The target is a bacterial nitrilase-related carbon-nitrogen hydrolase.

Target sequence: RFEREDWDIAPGHGLQVFDTALGKIGVIICYDAEFPLLARALVDAGAEILLAPSCTETLAGYTRVKVGAMARALENQCITVHAPTVGAADWCPAVDANTGAAAIYGPPDLGFPETGILAQTDLNQPGWAMADISLDAISRVRREGAVLNHAHWCEQEKRTTAPVTRINGA

Starting nanobody, numbered sequentially along the chain: EVQLVESGGGLVQTGGSLRLSCTASGSLSRFILMGWYRQVPGTQYELVAGILIVGLRLYEDSVKGRFTISRDNAKNTLYLQMNSLKPEDTGMYYCAGLSLSTGEFSWGQGTQVTVSS

Predicted complex (target, then binder):
Amino acid sequence: RFEREDWDIAPGHGLQVFDTALGKIGVIICYDAEFPLLARALVDAGAEILLAPSCTETLAGYTRVKVGAMARALENQCITVHAPTVGAADWCPAVDANTGAAAIYGPPDLGFPETGILAQTDLNQPGWAMADISLDAISRVRREGAVLNHAHWCEQEKRTTAPVTRINGA
Amino acid sequence: EVQLVESGGGLVQTGGSLRLSCTASGSLSRFILMGWYRQVPGTQYELVAGILIVGLRLYEDSVKGRFTISRDNAKNTLYLQMNSLKPEDTGMYYCAGLSLSTGEFSWGQGTQVTVSS
Repeated sequence: RFEREDWDIAPGHGLQVFDTALGKIGVIICYDAEFPLLARALVDAGAEILLAPSCTETLAGYTRVKVGAMARALENQCITVHAPTVGAADWCPAVDANTGAAAIYGPPDLGFPETGILAQTDLNQPGWAMADISLDAISRVRREGAVLNHAHWCEQEKRTTAPVTRINGA
Repeated sequence: EVQLVESGGGLVQTGGSLRLSCTASGSLSRFILMGWYRQVPGTQYELVAGILIVGLRLYEDSVKGRFTISRDNAKNTLYLQMNSLKPEDTGMYYCAGLSLSTGEFSWGQGTQVTVSS
């Protein structure tokens, strides 16, 4: 039966990383993909691939999750897989209408397309967004990329925990 | 509760081809991740190829370009097409799938692939 309103997911309610031979895979369902700290927690636990299954009824809803998935791939130098419910979806039983395009995103850096889009389908077309990649592509880009977003993430803490200065006199 | 059954293994000469099949007792659409793993006696299991939902395919470097993973949802079957086989590809090949609804991996019983010189 249903463990969550949007998805028929395993009994845990916290963030989960699945330790697989494909590597560690995190899941950021729907709205969760729009929030960087949730995805980063999975990445800090070792995730290199983030699955973003979603059940969106409007173009705006689809677009928010798409933007989130692309941003998560950029900032964590990881692969994100946007899997909206287009057509029949055994893993998302509660959605009446579907809007979306399946897509695979990566960091626009070494070993990945300059657009950060490895593959995507046309909007509202059931089907496969096919991409082939080596298992070590993520570790390589995190180590040898033109930028080091993944490694430098923690450098934000000192700046984000300091008070924001308001400048008066405009 | 979904069972996976592999077939298609056998003895083949170097340079030959085999196609492995993994048939599920239920719909493959419940699996967000499926993969083929192999074990050479005395070694750890290693991922050979994986396929995630929407079609992301991941390959071990030594097989990329020679092996192709695919799935046919209508037949509830995952495939591994193995071309240009080498003796190093010898091993027991297992099919596995991860269901988000249960959080559990399902594993098959394996099919033997032997590549002779």

All structures and effects described here come from computational prediction, and none has been measured.

The first candidate combines Arg30 to Gly in CDR1, Arg57 to Pro in CDR2 and Gly103 to Ala in CDR3. After these changes, predicted affinity for the target is lower, and the binder cannot be placed reliably. In the starting design, Arg57 forms a salt bridge with target Asp132 and backbone hydrogen bonds with target Ala131 and Ile133. Proline has neither the charge nor the backbone NH, making it the likeliest cause, though it is not tested alone. The starting design remains the baseline.

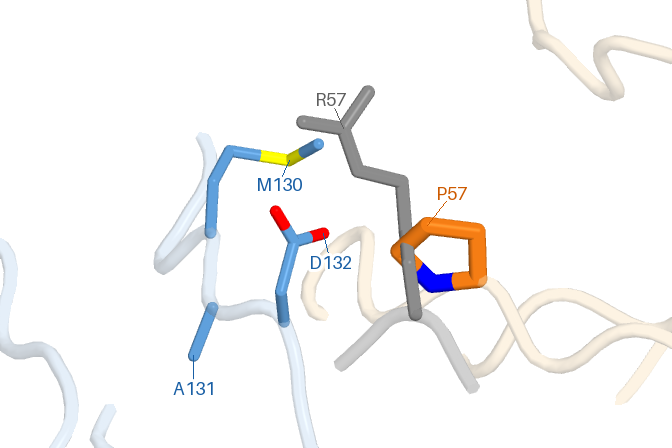
Arg57 to Pro beside target Met130, Ala131 and Asp132, with the old side chain gray, the new one orange and target residues blue. Each close-up shows one of several predicted models, with close polar atoms joined by dashes; a bond that most other predictions lack is treated as absent in the text.

Introduced into the baseline, Val54 to Gly in CDR2 and Leu100 to Phe in CDR3 produce a predicted gain in binding. Gly54 gives up valine's contacts with target Val81, Ala83, Ala102 and Ile104 but keeps the backbone hydrogen bond to Ala129. Phe100 retains target Ile9 and exchanges Phe18 for Trp91. A more flexible CDR2 and a larger aromatic surface in CDR3 may both contribute. Both changes are carried forward.

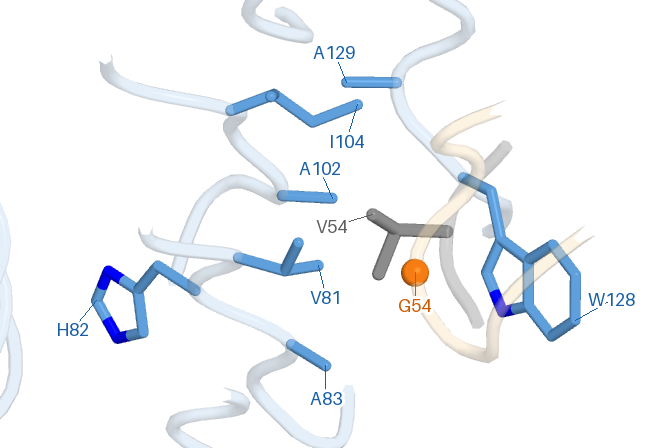
Val54 to Gly among target Val81, Ala83, Ala102, Ile104 and Ala129.

As a result of Arg30 to Pro, together with Leu52 to Val and Ile53 to Tyr in CDR2, predicted affinity increases. Tyr53 keeps isoleucine's contacts with target Trp91 and Trp128 and reaches Ala83 in place of Leu51. Its ring plausibly suits the two tryptophans. Val52 only grazes target Ile25 and Ile49, which leucine contacted firmly, and Pro30 lies at the fringe of target Trp91. The contributions are not separated, and all three changes enter the baseline.

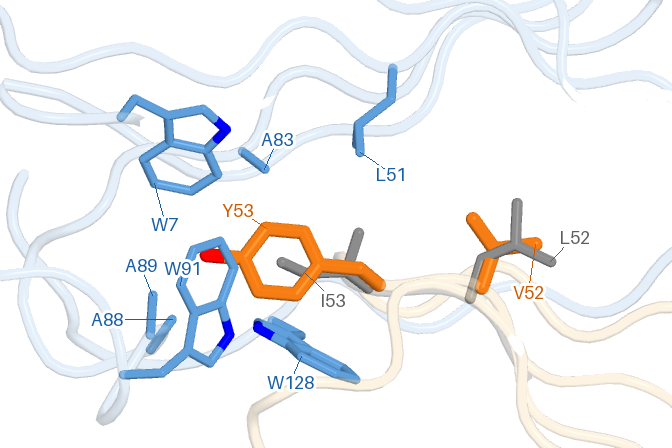
Ile53 to Tyr and Leu52 to Val near target Leu51, Ala83, Trp91 and Trp128.

In the variant restoring Tyr53 to Ile, Gly54 to Val and Phe100 to Leu, predicted recognition of the target is poorer. Val54 regains its original hydrophobic contacts, but Ile53 loses both target tryptophans, and Leu100 exchanges target Val27 for Trp7. Binder Leu56 also loses target Ile79 and Val81. Valine's recovered contacts apparently do not offset these losses, and the baseline stands.

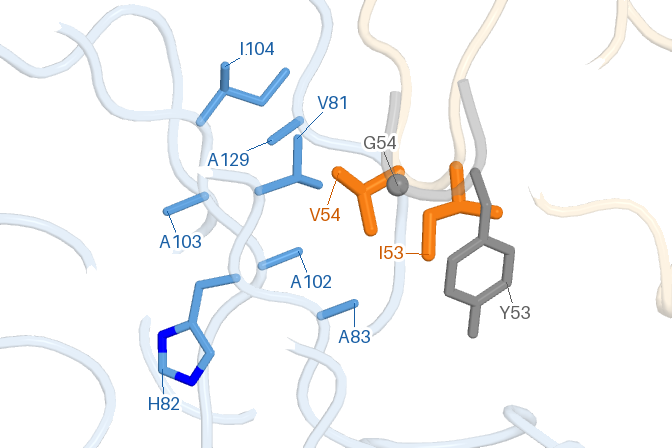
Gly54 to Val and Tyr53 to Ile near target Val81, Ala83, Ala102 and Ile104.

With Leu58 to Tyr in place in CDR2, modelled binding is stronger than for the baseline. Leucine contacts target Ile49, Ile133 and Leu135, whereas tyrosine rests against Leu22 and Leu135. Elsewhere, binder Tyr53 gains a hydrogen bond to the backbone of target Val86, and binder Ile51 meets target Met130. The benefit may therefore come from how the whole loop settles. Tyr58 is carried forward.

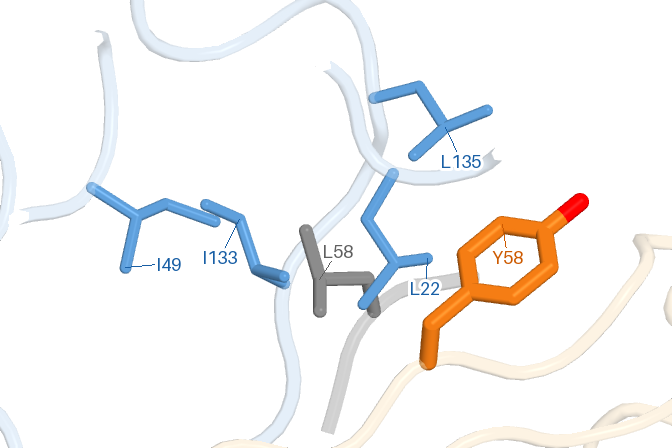
Leu58 to Tyr beside target Leu22, Ile49, Ile133 and Leu135.

After Leu56 to Ile in CDR2, predicted affinity is much lower. Leu56 sits among target Ile49, Ile79, Ile104, Ala131 and Ile133, all hydrophobic. Isoleucine gains Val81 but loses Ile79 and Ala131, and binder Ser29 loses its hydrogen bond to the backbone of target Ala88. Since the two side chains are isomers, this pocket appears sensitive to shape. Leu56 is retained.

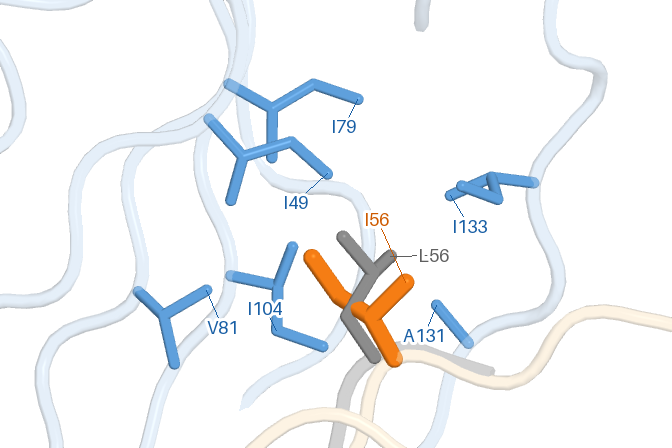
Leu56 to Ile among target Ile49, Ile79, Val81, Ile104, Ala131 and Ile133.

Introduced together, Ile32 to His in CDR1 and Gly55 to Tyr in CDR2 produce a large predicted loss in binding. His32 forms a hydrogen bond with target Asp90 but gives up isoleucine's hydrophobic contacts with Phe18 and Leu51. Tyr55 keeps the backbone bond to target Ala131 and adds contacts including Val81, Ala83 and Trp128, while binder Tyr53 loses target Ala83. The two rings may compete for space, or histidine may be too polar for its site. Neither change is kept.

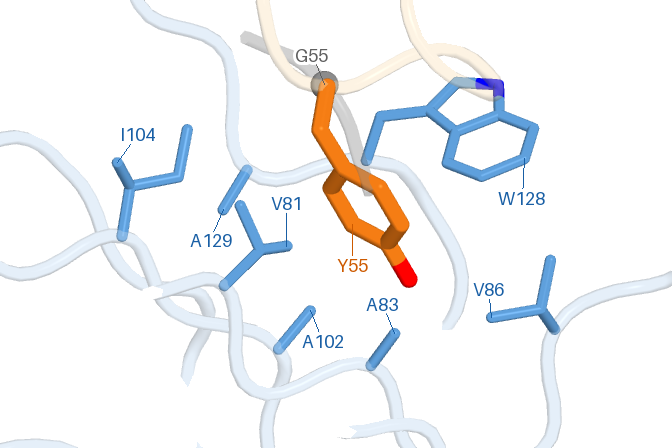
Gly55 to Tyr near target Val81, Ala83, Ala102, Trp128 and Ala129.

As a result of Gly54 to Val alone, predicted affinity decreases sharply. Glycine lies lightly against target Val81, Ala83, Ile104, Trp128 and Ala129. Valine now contacts only Trp128, missing the site it occupied when binder position 53 was isoleucine. The Ser29 hydrogen bond and the contacts of binder Ile32 with target Trp91 and binder Ile51 with target Met130 also disappear. With Tyr53 alongside, the loop seems to need glycine's small size or flexibility, and Gly54 stays.

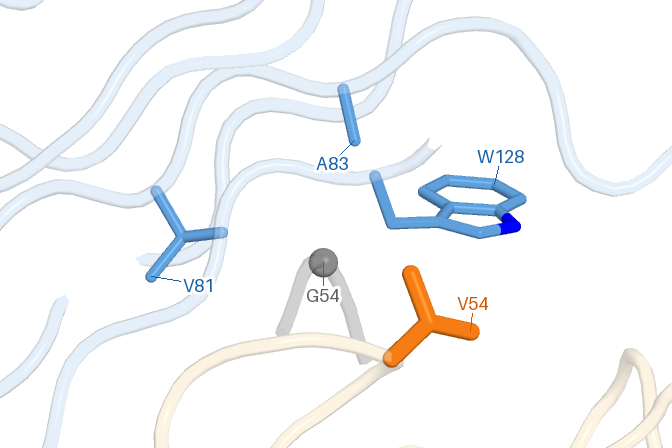
Gly54 to Val beside target Val81, Ala83 and Trp128.

In the Tyr53 to Arg and Gly55 to Tyr variant, predicted recognition is far poorer, and no dependable binding arrangement emerges. Arginine puts a charge where tyrosine contacts target Ala83, Val86, Trp91 and Trp128, and Tyr55 adds bulk where the binder backbone pairs with target Ala131. Either could be responsible, and the baseline is unchanged.

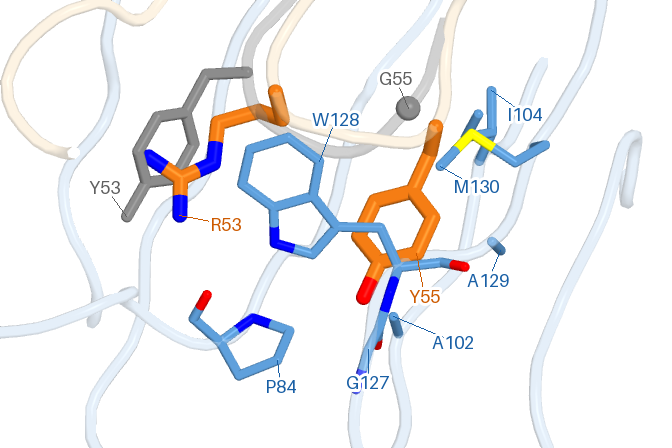
Tyr53 to Arg and Gly55 to Tyr, overlaid on the baseline pose near target Pro84, Ile104, Trp128 and Ala129.

With Leu56 to Met in place, modelled binding is much weaker than for the baseline. Methionine keeps leucine's pocket contacts except target Ala131, and binder Ser101 loses its hydrogen bond to target Asp90. The local differences do not fully explain so large an effect, although the result agrees with isoleucine in suggesting a preference for leucine's shape. Leu56 again stays.

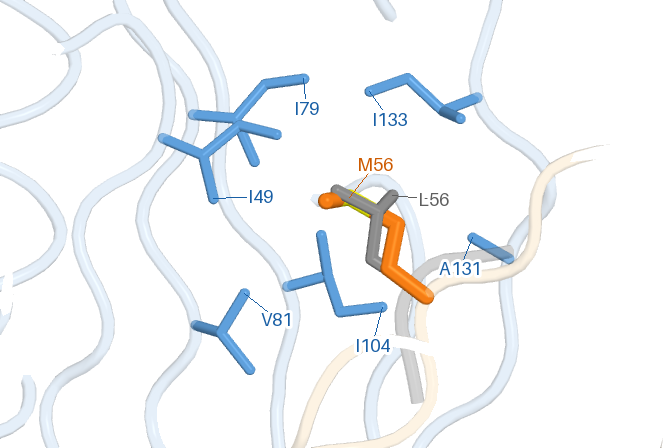
Leu56 to Met among target Ile49, Ile79, Ile104, Ala131 and Ile133.

After Leu33 to Gln in CDR1, predicted affinity is far lower, and the binder's position becomes uncertain. Leu33 lies against target Thr20 and Leu22. A polar amide buried there would probably shed water without finding compensating hydrogen bonds. The baseline keeps leucine.

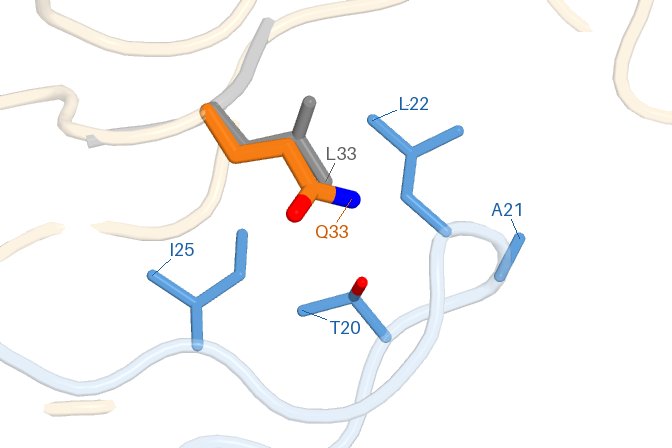
Leu33 to Gln, overlaid on the baseline pose beside target Thr20, Ala21, Leu22 and Ile25.

Introduced into the baseline, Gly54 to Val and Tyr58 to Leu produce a predicted loss in binding. Val54 again reaches only target Trp128, while Leu58 keeps Leu22 and Leu135 and adds Ile133. The binder shifts, and its Ile32 loses target Phe18 and Trp91. The loss is milder than with Val54 alone, suggesting that the cost of valine depends on nearby binder residues. Neither change is adopted.

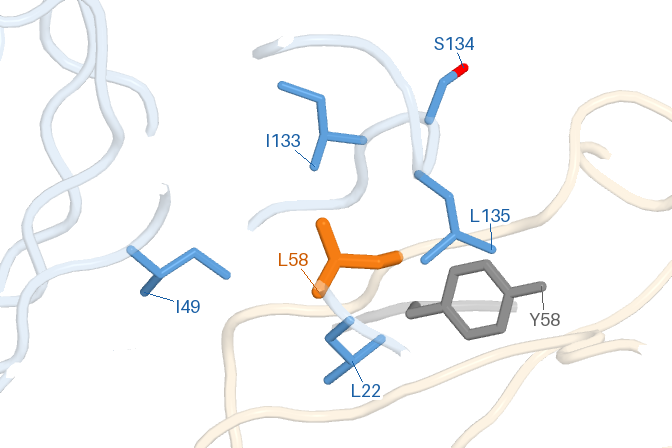
Tyr58 to Leu beside target Leu22, Ile133 and Leu135.

As a result of Gly54 to Val and Phe100 to Leu, predicted affinity decreases steeply. Phe100 in the current baseline spans target His13, Phe18, Val27, Ile29 and Trp91, of which leucine retains only Phe18 and Trp91. Val54 is still confined to target Trp128. Because valine alone causes a large loss, the cost of the smaller side chain at 100 is unresolved. The baseline stands.

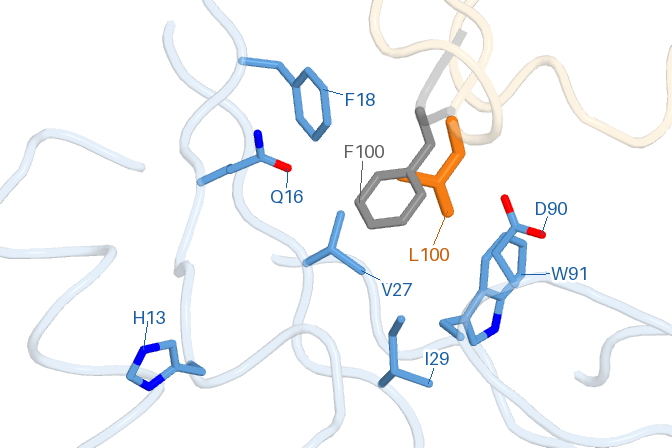
Phe100 to Leu among target His13, Phe18, Val27, Ile29 and Trp91.

In the variant with Gly54 to Lys and Tyr59 to Asn, both in CDR2, predicted recognition is much poorer. Lys54 contacts only target Trp128, and Asn59 lacks tyrosine's contact with target Asp132. Binder Ser29, Ile32 and Ile51 lose the same interactions as with Val54 alone, which suggests a similar disturbance at 54, though Asn59 may contribute. Both changes are discarded.

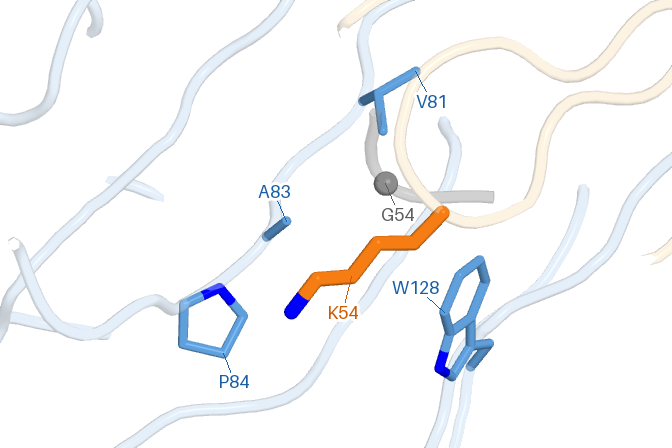
Gly54 to Lys near target Val81, Ala83, Pro84 and Trp128.

With Tyr53 to His, Tyr58 to Lys and Phe100 to Val in place, modelled binding is weaker than for the baseline. His53 keeps target Trp128 and gains Trp7 but loses Ala83, Val86 and Trp91. Lys58 forms a hydrogen bond with the backbone of target Ala21 but loses Leu135, and Val100 contacts only target Trp7. The new interactions seem not to replace the aromatic packing, and none of the changes is kept.

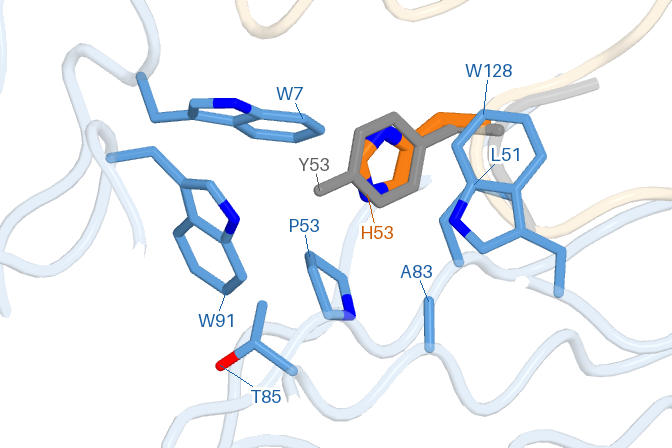
Tyr53 to His near target Trp7, Ala83, Trp91 and Trp128.

The best design overall is thus the fifth candidate, which differs from the start at Pro30, Val52, Tyr53, Gly54, Tyr58 and Phe100. It is predicted to bind far better than the starting nanobody, and its interface is modelled with confidence.

Final sequence: EVQLVESGGGLVQTGGSLRLSCTASGSLSPFILMGWYRQVPGTQYELVAGIVYGGLRYYEDSVKGRFTISRDNAKNTLYLQMNSLKPEDTGMYYCAGLSFSTGEFSWGQGTQVTVSS

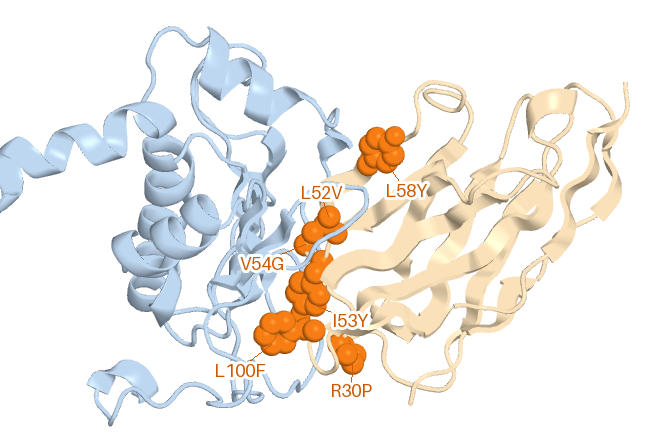
The final complex, with the target pale blue, the binder pale orange and side chains that differ from the start shown as orange spheres.

For this target, the predictions favor a largely hydrophobic interface centered on CDR2. Binder Gly55 and Arg57 pair through their backbones with target Ala131 and Ile133, and Arg57 adds a salt bridge to target Asp132. Single changes support leucine at binder position 56 in the aliphatic pocket, leucine at 33 against target Thr20 and Leu22, tyrosine at 58 against target Leu22 and Leu135, and glycine at 54 when Tyr53 is adjacent. Combined changes point, less decisively, to tyrosine at 53 against target Trp91 and Trp128, phenylalanine at 100 against target Phe18 and Trp91, and a hydrophobic residue at 32. The predictions argue against added bulk at 54 or 55 beside Tyr53, proline at 57, polar replacements at the hydrophobic contacts, and even conservative substitutions of Leu56.